Editing a minibinder against an Acinetobacter protein

The target is a Suppressor of fused-like domain-containing protein from Acinetobacter.

Target sequence: MKYTPEIQQICSVIVNTVISNDIFNDDCNLYYFEKENGTKRHQAVSTLRDDVNLHVIFSIPTNTRYIYITVSDGDANLIRQLFATLEDIEGHEQIGIGCVQLFDDTRLIENDVRGIILLPIITSDILNFLPTQLEINEVNYNFILVVFLSTKEYQQWETKGYDALIDYFIENEKDLVAFDLS

Starting binder sequence: SNIRLVKKLYVENDDDDENGENDFTIILTKEGEDYIARVVKAGRLSTFTLIGRDEELALEFVDILVDAYKQ

The two are predicted to dock like this:
């Protein structure tokens, strides 16, 4: 009775993702922690390739409807913290596809990471087999892809909007797993 | 650090036992503050490290692993 069925199903989807795709090394760290106010957070980091620090990072929702997920060669602990921040913002703001969030963290600035944009999971060649939406016991869970934006990419979005940014990604063959955007 | 065996199970997955490639073993240990579930299937080791999770939650995760590796 400690686990909800939706958390079990999300974990099962993630485990099956890791074990059935040839690019994974079958290593996974599962984080569980509880805030002092009793709010619980579940996060996962699966190592795809140790030699280039490539990981899948995701959060399992506790009080939100989005499962934030990405594949990145960036520092996994930093990315887990950014996902926790997105969950906190979601409690107070409308979050969804096309949403852009800016961050002022020194570790992001070092890599020319100005912020993130939230995109459909189908955008990821690695993760596009995941369902976009899960309904368990009348609760909807939505996978949402977190994509890191360089300063130039943010400027495309700010001046020309979402569609232009997507065209810019395609034209420049954006590497969605690269964290260093400089 | 202290290492404690929590659960070990062997799962026969198929009738094809010439090489046992579909069979697997799951070993759950407590290592320090963490629980580690190791799965060995067809000579390949998969490691799932559970940080901050209690033993009851770790045992439920093993059930998830059994279902996932039976496919």
């Amino acid at each position: 009775m400690k686990y909800t069925p939706e958390i079990q199903q999300i974990c099962s989807v993630i485990v099956n993702t890791v074990i059935s795709n040839d690019i994974f090394n079958d290593d996974c760290n599962l984080y569980y922690f509880e805030k002092e106010n009793g709010t619980k957070r579940h996060q996962a980091v699966s190592t795809l390739r140790d030699d280039v620090n490539l990981h899948v990072i995701f959060s399992i929702p506790t009080n939100t409807r989005y499962i934030y997920i990405t594949v990145s060669d960036g520092d996994a602990n930093l990315i887990r913290q950014l996902f926790a921040t997105l969950e906190d913002i979601e409690g107070h703001e409308q979050i969804g596809i096309g949403c852009v969030q800016l961050f002022d963290d020194t570790r992001l600035i070092e890599n020319d990471v100005r912020g993130i944009i939230l995109l459909p999971i189908i955008t990821s060649d690695i993760l596009n087999f995941l369902p976009t939406q899960l309904e368990i016991n009348e609760v909807n869970y939505n996978f949402i892809l977190v994509v890191f934006l360089s300063t130039k990419e943010y400027q495309q979005w700010e001046t020309k909007g979402y569609d232009a940014l997507i065209d810019y990604f395609i034209e420049n063959e954006k590497d969605l797993v690269a964290f260093d955007l400089s | 650090s202290n290492i404690r065996l929590v659960k070990k199970l062997y799962v026969e997955n198929d009738d094809d036992d010439e090489n046992g490639e579909n069979d697997f073993t799951i070993i759950l240990t407590k290592e320090g503050e963490d629980y580690i579930a190791r799965v060995v299937k067809a000579g390949r080791l998969s490691t799932f490290t559970l940080i901050g999770r209690d033993e009851e939650l770790a045992l439920e995760f093993v059930d998830i692993l059994v279902d996932a590796y039976k496919q």

All structures here, and all gains, losses and ties in binding, are computed rather than measured.

Problem. What does L65W, in the binder's helix, do to the starting design?

Solution. Predicted binding is greatly reduced. Leu65 rests against target Val15, but with tryptophan the binder has no reliable placement. The larger ring probably does not fit, and the edit is dropped.

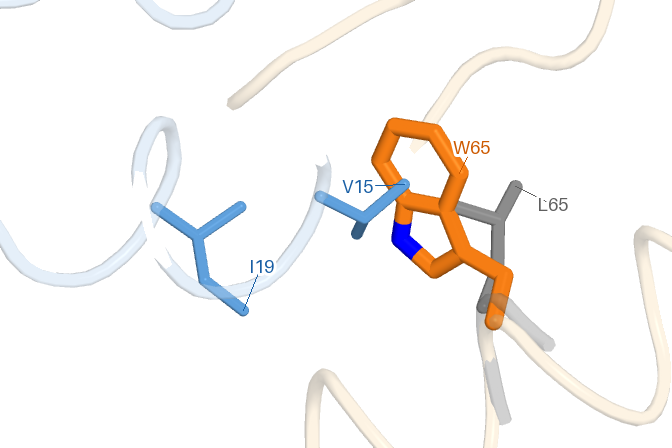
L65W laid onto the earlier design's pose near target Val15 and Ile19, with the old side chain gray, the new one orange and target residues blue. These views use one predicted model apiece and draw its polar contacts as dashes; a bond that most other predictions lack is treated as absent in the text.

Problem. How does the starting design respond to R53N in a loop, with E60Q and K70L in the helix?

Solution. Predicted binding is greatly improved, making this the best design so far. Arg53 has no stable contact, whereas Asn53 grazes target Tyr3 and Tyr32. Glu60 lies against target Tyr3, while Gln60 only brushes Met1, Tyr3 and Gln8. Position 70 makes no lasting contact either way. These light contacts do not explain the gain, and no single edit can be credited.

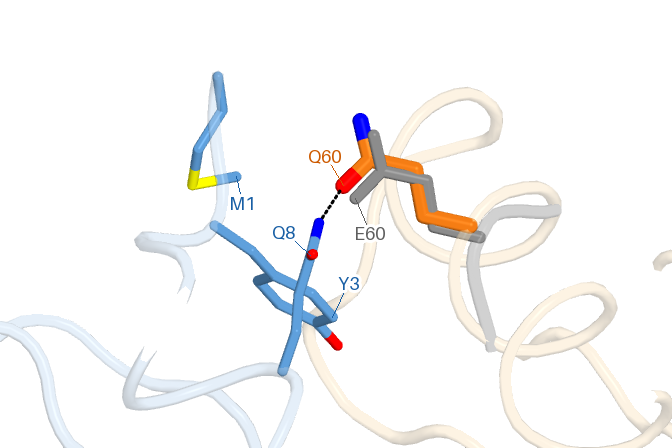
E60Q with target Met1, Tyr3 and Gln8.

Problem. What follows from L45H in the binder's fourth strand, plus E56K and A68E in the helix?

Solution. The set is predicted to be very damaging and is discarded. Leu45 lightly touches target Asp26, Glu56 grazes Met1, and Ala68 skims Val15, Asn16 and Ile19. Afterwards, the complex cannot be modelled with confidence. Glutamate may be too large and charged for position 68, though any of the edits could be responsible.

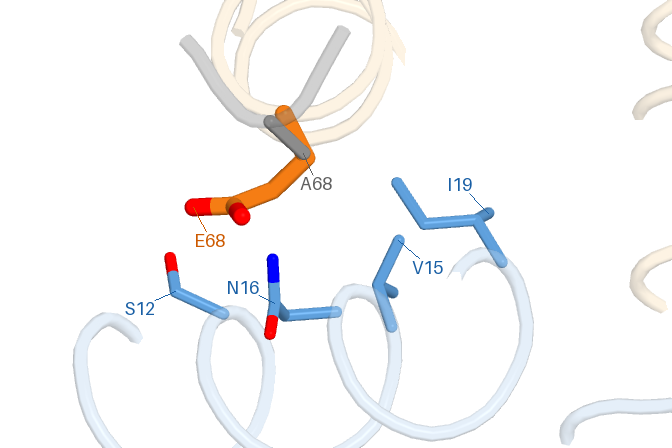
A68E with target Ser12, Val15, Asn16 and Ile19.

Problem. How does the loop edit N53L fare alongside F61V and I64Q in the helix?

Solution. Predicted binding is sharply reduced, so none is kept. Asn53 has only light contacts, but Phe61 covers target Val15 and Leu30, and Ile64 meets Gln8, Cys11 and Ser12. The variant has no dependable pose. Shrinking one hydrophobic side chain and making another polar plausibly undermines the helix's fit.

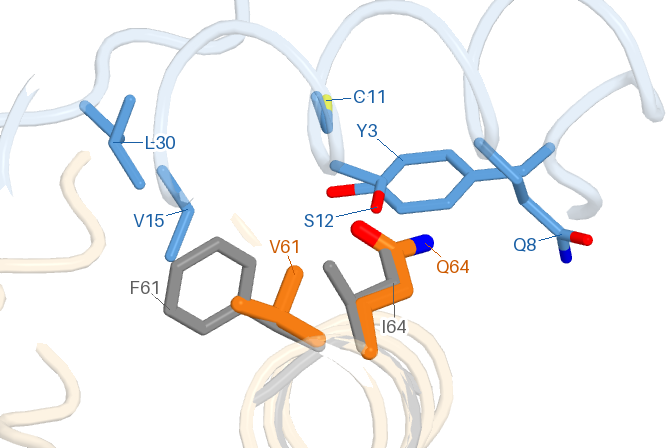
I64Q and F61V laid onto the earlier design's pose, with target Tyr3, Gln8, Cys11, Ser12, Val15 and Leu30.

Problem. What is the effect of D54F, in the loop before the helix?

Solution. It is predicted to be highly damaging and is rejected. Asp54 grazes target Met1, and Phe54 presses against it more fully. Binder Phe48 gains target Ile19, while Leu65 loses Val15. The contacts offer no clear cause, although aspartate may suit this loop better than an oily ring.

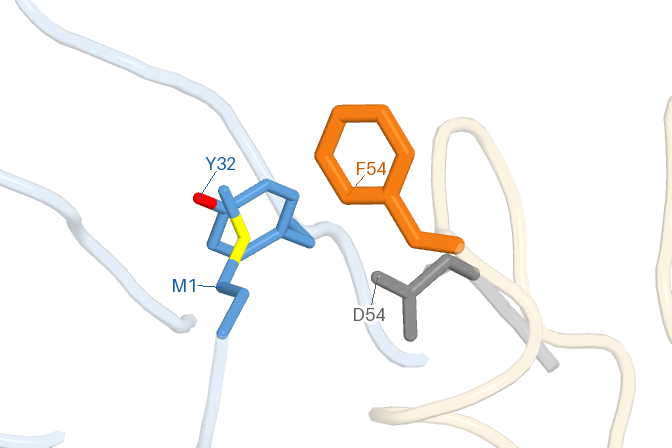
D54F with target Met1 and Tyr32.

Problem. What happens with the helix edits E56Q and Y69L?

Solution. Predicted binding is much reduced, and both are dropped. Gln56 loses the glutamate's faint contact with target Met1, while Leu69 still meets Ile19 as tyrosine does. Binder Phe48 gains target Ile19, and Ala68 replaces Leu65 against Val15. Leucine may cover Ile19 less well than a ring, but its effect is not isolated.

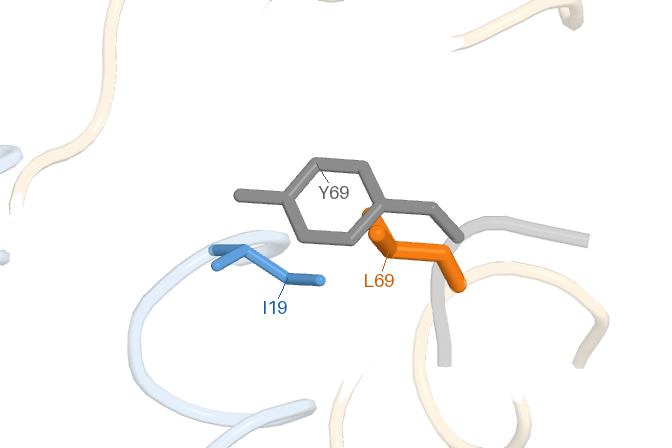
Y69L with target Ile19.

Problem. How does S46H, in the fourth strand, affect the best design so far?

Solution. The edit is predicted to be very damaging here and is set aside. Histidine keeps the serine's contact with target Asp26 and also reaches Ile19. Binder Ile51 loses target Asn29, and Arg44 moves away from the like-charged target Arg49. These shifts do not readily explain so large a loss.

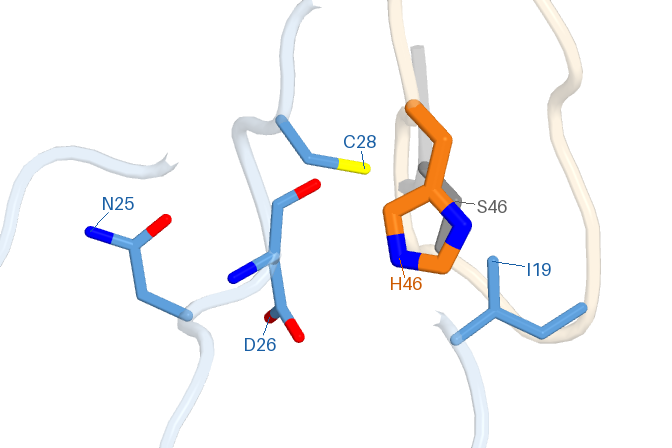
S46H with target Ile19, Asn25, Asp26 and Cys28.

Problem. What does T49M do in the same strand?

Solution. Predicted binding is severely reduced, so threonine stays. Thr49 forms backbone hydrogen bonds with target Cys28 and Leu30 and lies beside Asn29. With methionine, no convincing complex emerges. A long, nonpolar side chain may be a poor neighbor for Asn29 where the strands pair.

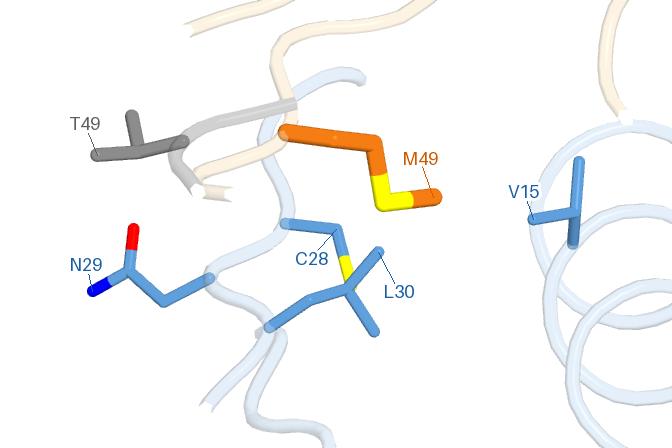
T49M laid onto the earlier design's pose, with target Val15, Cys28, Asn29 and Leu30.

Problem. What comes of L57M, in the helix?

Solution. Predicted binding is improved, and this becomes the best design so far. Leu57 touches target Met1, Tyr3 and Tyr32, and methionine exchanges Met1 for Lys2. Binder Leu65 loses target Val15, but the backbone of Ala68 gains hydrogen bonds to Ser12 and Asn16. Flexible methionine may let the helix settle differently in this design.

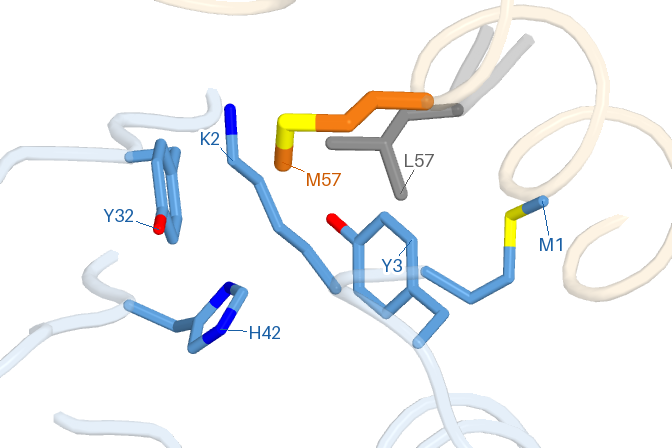
L57M with target Met1, Lys2, Tyr3, Tyr32 and His42.

Problem. With Met57 in place, how does S46H fare together with the loop edit N53F?

Solution. The pair is predicted to be advantageous, and both join the best design so far. Where Asn53 only grazes target Tyr3 and Tyr32, Phe53 nestles among Tyr3, Leu30, Tyr32 and His42. His46 again meets target Ile19 and Asp26, and Phe61 gains Cys11. An aromatic ring in a largely aromatic pocket is a plausible source of the gain, given the earlier result for S46H, but N53F is not tested alone.

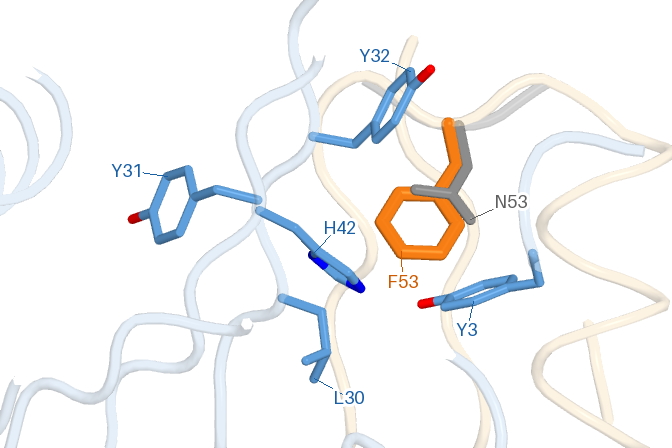
N53F with target Tyr3, Leu30, Tyr31, Tyr32 and His42.

Problem. What do the strand edits L45V and H46N do?

Solution. Predicted binding is essentially unchanged, and neither is adopted. Val45, like leucine, just brushes target Asp26. Asn46 trades the histidine's packing against Ile19 and Asp26 for a hydrogen bond to the Asp26 backbone. Histidine therefore seems dispensable.

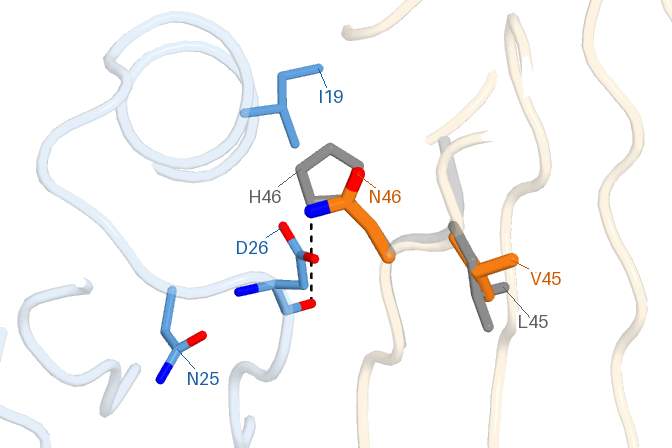
H46N and L45V with target Ile19, Asn25 and Asp26.

Problem. What is the result of R44K and T49N, also in that strand?

Solution. They are predicted to be tolerated, but bring no gain and are not kept. Lys44 gives up the arginine's salt bridges to target Asp22 and Asp26, along with its unfavorable closeness to target Arg49. Binder Asn49 preserves the backbone pairing and hydrogen bonds to target Asn29. Together with T49M, this suggests that position 49 prefers a compact polar residue.

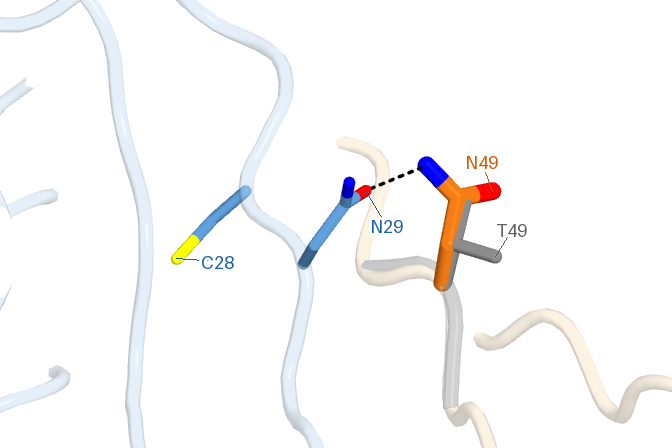
T49N with target Cys28 and Asn29.

Problem. How does F48N in the strand combine with Q60M in the helix?

Solution. Predicted binding is greatly reduced, and the pair is discarded. Phe48 sits against target Val15, Cys28 and Leu30, while Gln60 lies along Tyr3 and hydrogen bonds to its backbone. The edited binder cannot be placed reliably. Asparagine is a poor substitute on a hydrophobic patch and methionine cannot make that hydrogen bond, so either may contribute.

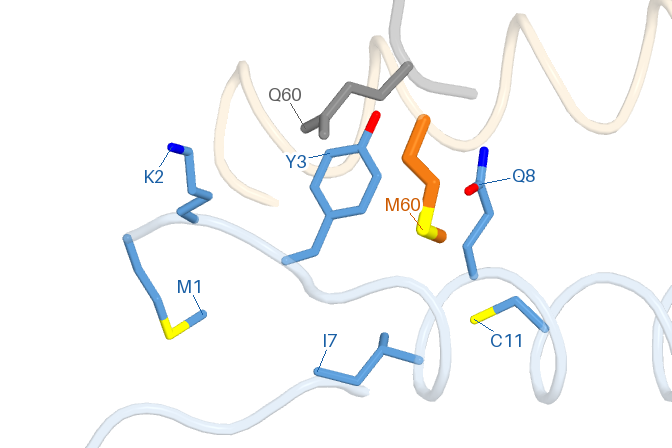
Q60M with target Met1, Lys2, Tyr3, Ile7, Gln8 and Cys11.

Problem. What happens with R44W and L50V in the strand, plus F53I in the loop?

Solution. This trial is predicted to be strongly damaging, and nothing is carried forward. Trp44 loses the salt bridges, Val50 still touches target Leu30, and Ile53 retains only Tyr32 from the phenylalanine's pocket. Binder Thr47 loses its backbone bond to target Asp26, Ile51 loses Asn29, and Phe61 loses Cys11. Since Lys44 also lacks the salt bridges, the underfilled pocket is a likelier cause, though unproven.

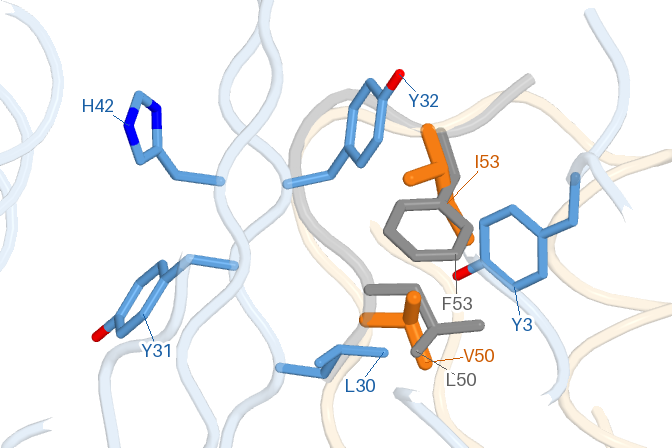
F53I and L50V with target Tyr3, Leu30, Tyr31, Tyr32 and His42.

Problem. What does the reversal M57L do in the present helix?

Solution. Predicted binding is about unchanged, and Met57 stays. Leucine keeps target Lys2, Tyr3 and Tyr32 and adds Met1, while binder Phe53 loses Tyr3. The earlier predicted advantage of methionine apparently depends on the surrounding residues.

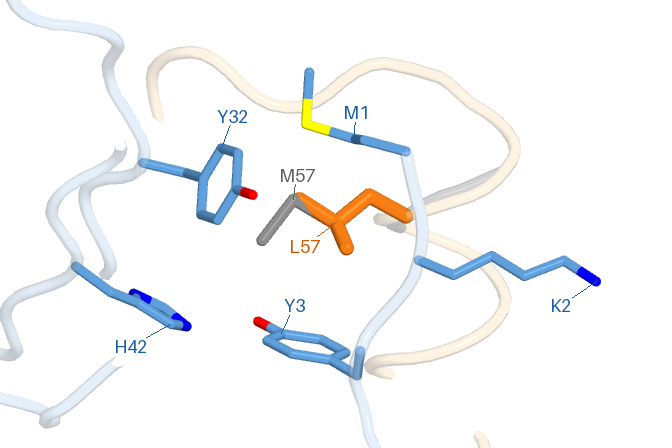
M57L with target Met1, Lys2, Tyr3, Tyr32 and His42.

Problem. How do Q60W and A68F fare in the helix?

Solution. Predicted binding is much reduced, and both are rejected. Trp60 touches target Tyr3 and Gln8 but lacks the glutamine's hydrogen bond. Phe68 meets target Asn16, Ile19 and Ser20, losing the alanine's backbone bonds to Ser12 and Asn16. Binder Phe48 loses target Val15, and Phe53 and Ile64 lose Tyr3, suggesting that the added bulk displaces the binder.

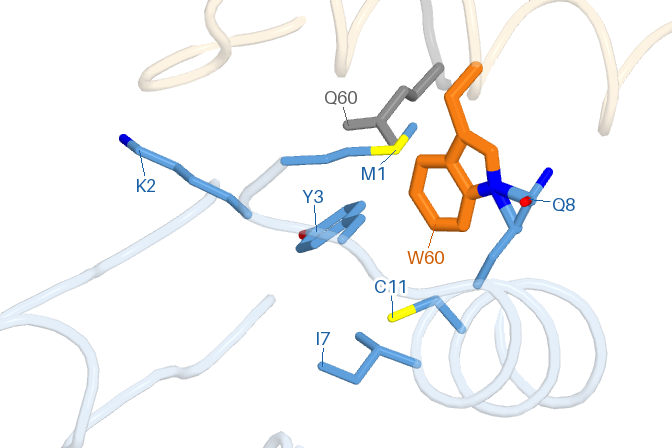
Q60W with target Met1, Lys2, Tyr3, Ile7, Gln8 and Cys11.

The best design overall carries S46H, R53F, L57M, E60Q and K70L. Its predicted binding is greatly improved over the start, and its interface is modelled with confidence.

Final binder sequence: SNIRLVKKLYVENDDDDENGENDFTIILTKEGEDYIARVVKAGRLHTFTLIGFDEEMALQFVDILVDAYLQ

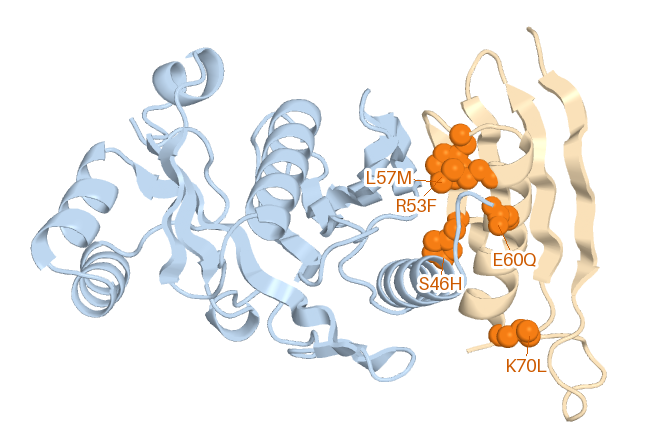
The final complex, with the target pale blue, the binder pale orange and side chains that differ from the start as orange spheres.

The predictions favor a binder strand that pairs through the backbone of Thr47, Thr49 and Ile51 with the target stretch from Asp26 to Tyr32, with threonine or asparagine at position 49. They favor hydrophobic Phe48, Leu50, Phe61 and Ile64 over target Cys11, Val15 and Leu30, and Tyr69 against Ile19. Near target Tyr3 and Tyr32, the preferred binder has an aromatic ring at 53, methionine or leucine at 57, and glutamine at 60. Small Ala68 appears to let the helix approach target Ser12 and Asn16. Many of these preferences rest on combined edits, and binder positions 44 to 46 allow some variation, depending on context.

The predictions argue against tryptophan at 65, methionine at 49 and phenylalanine in place of Asp54, which forms a salt bridge with target Lys2 in the final model. Less directly, they discourage bulk at 60 and 68, and smaller or polar replacements for the central hydrophobic residues.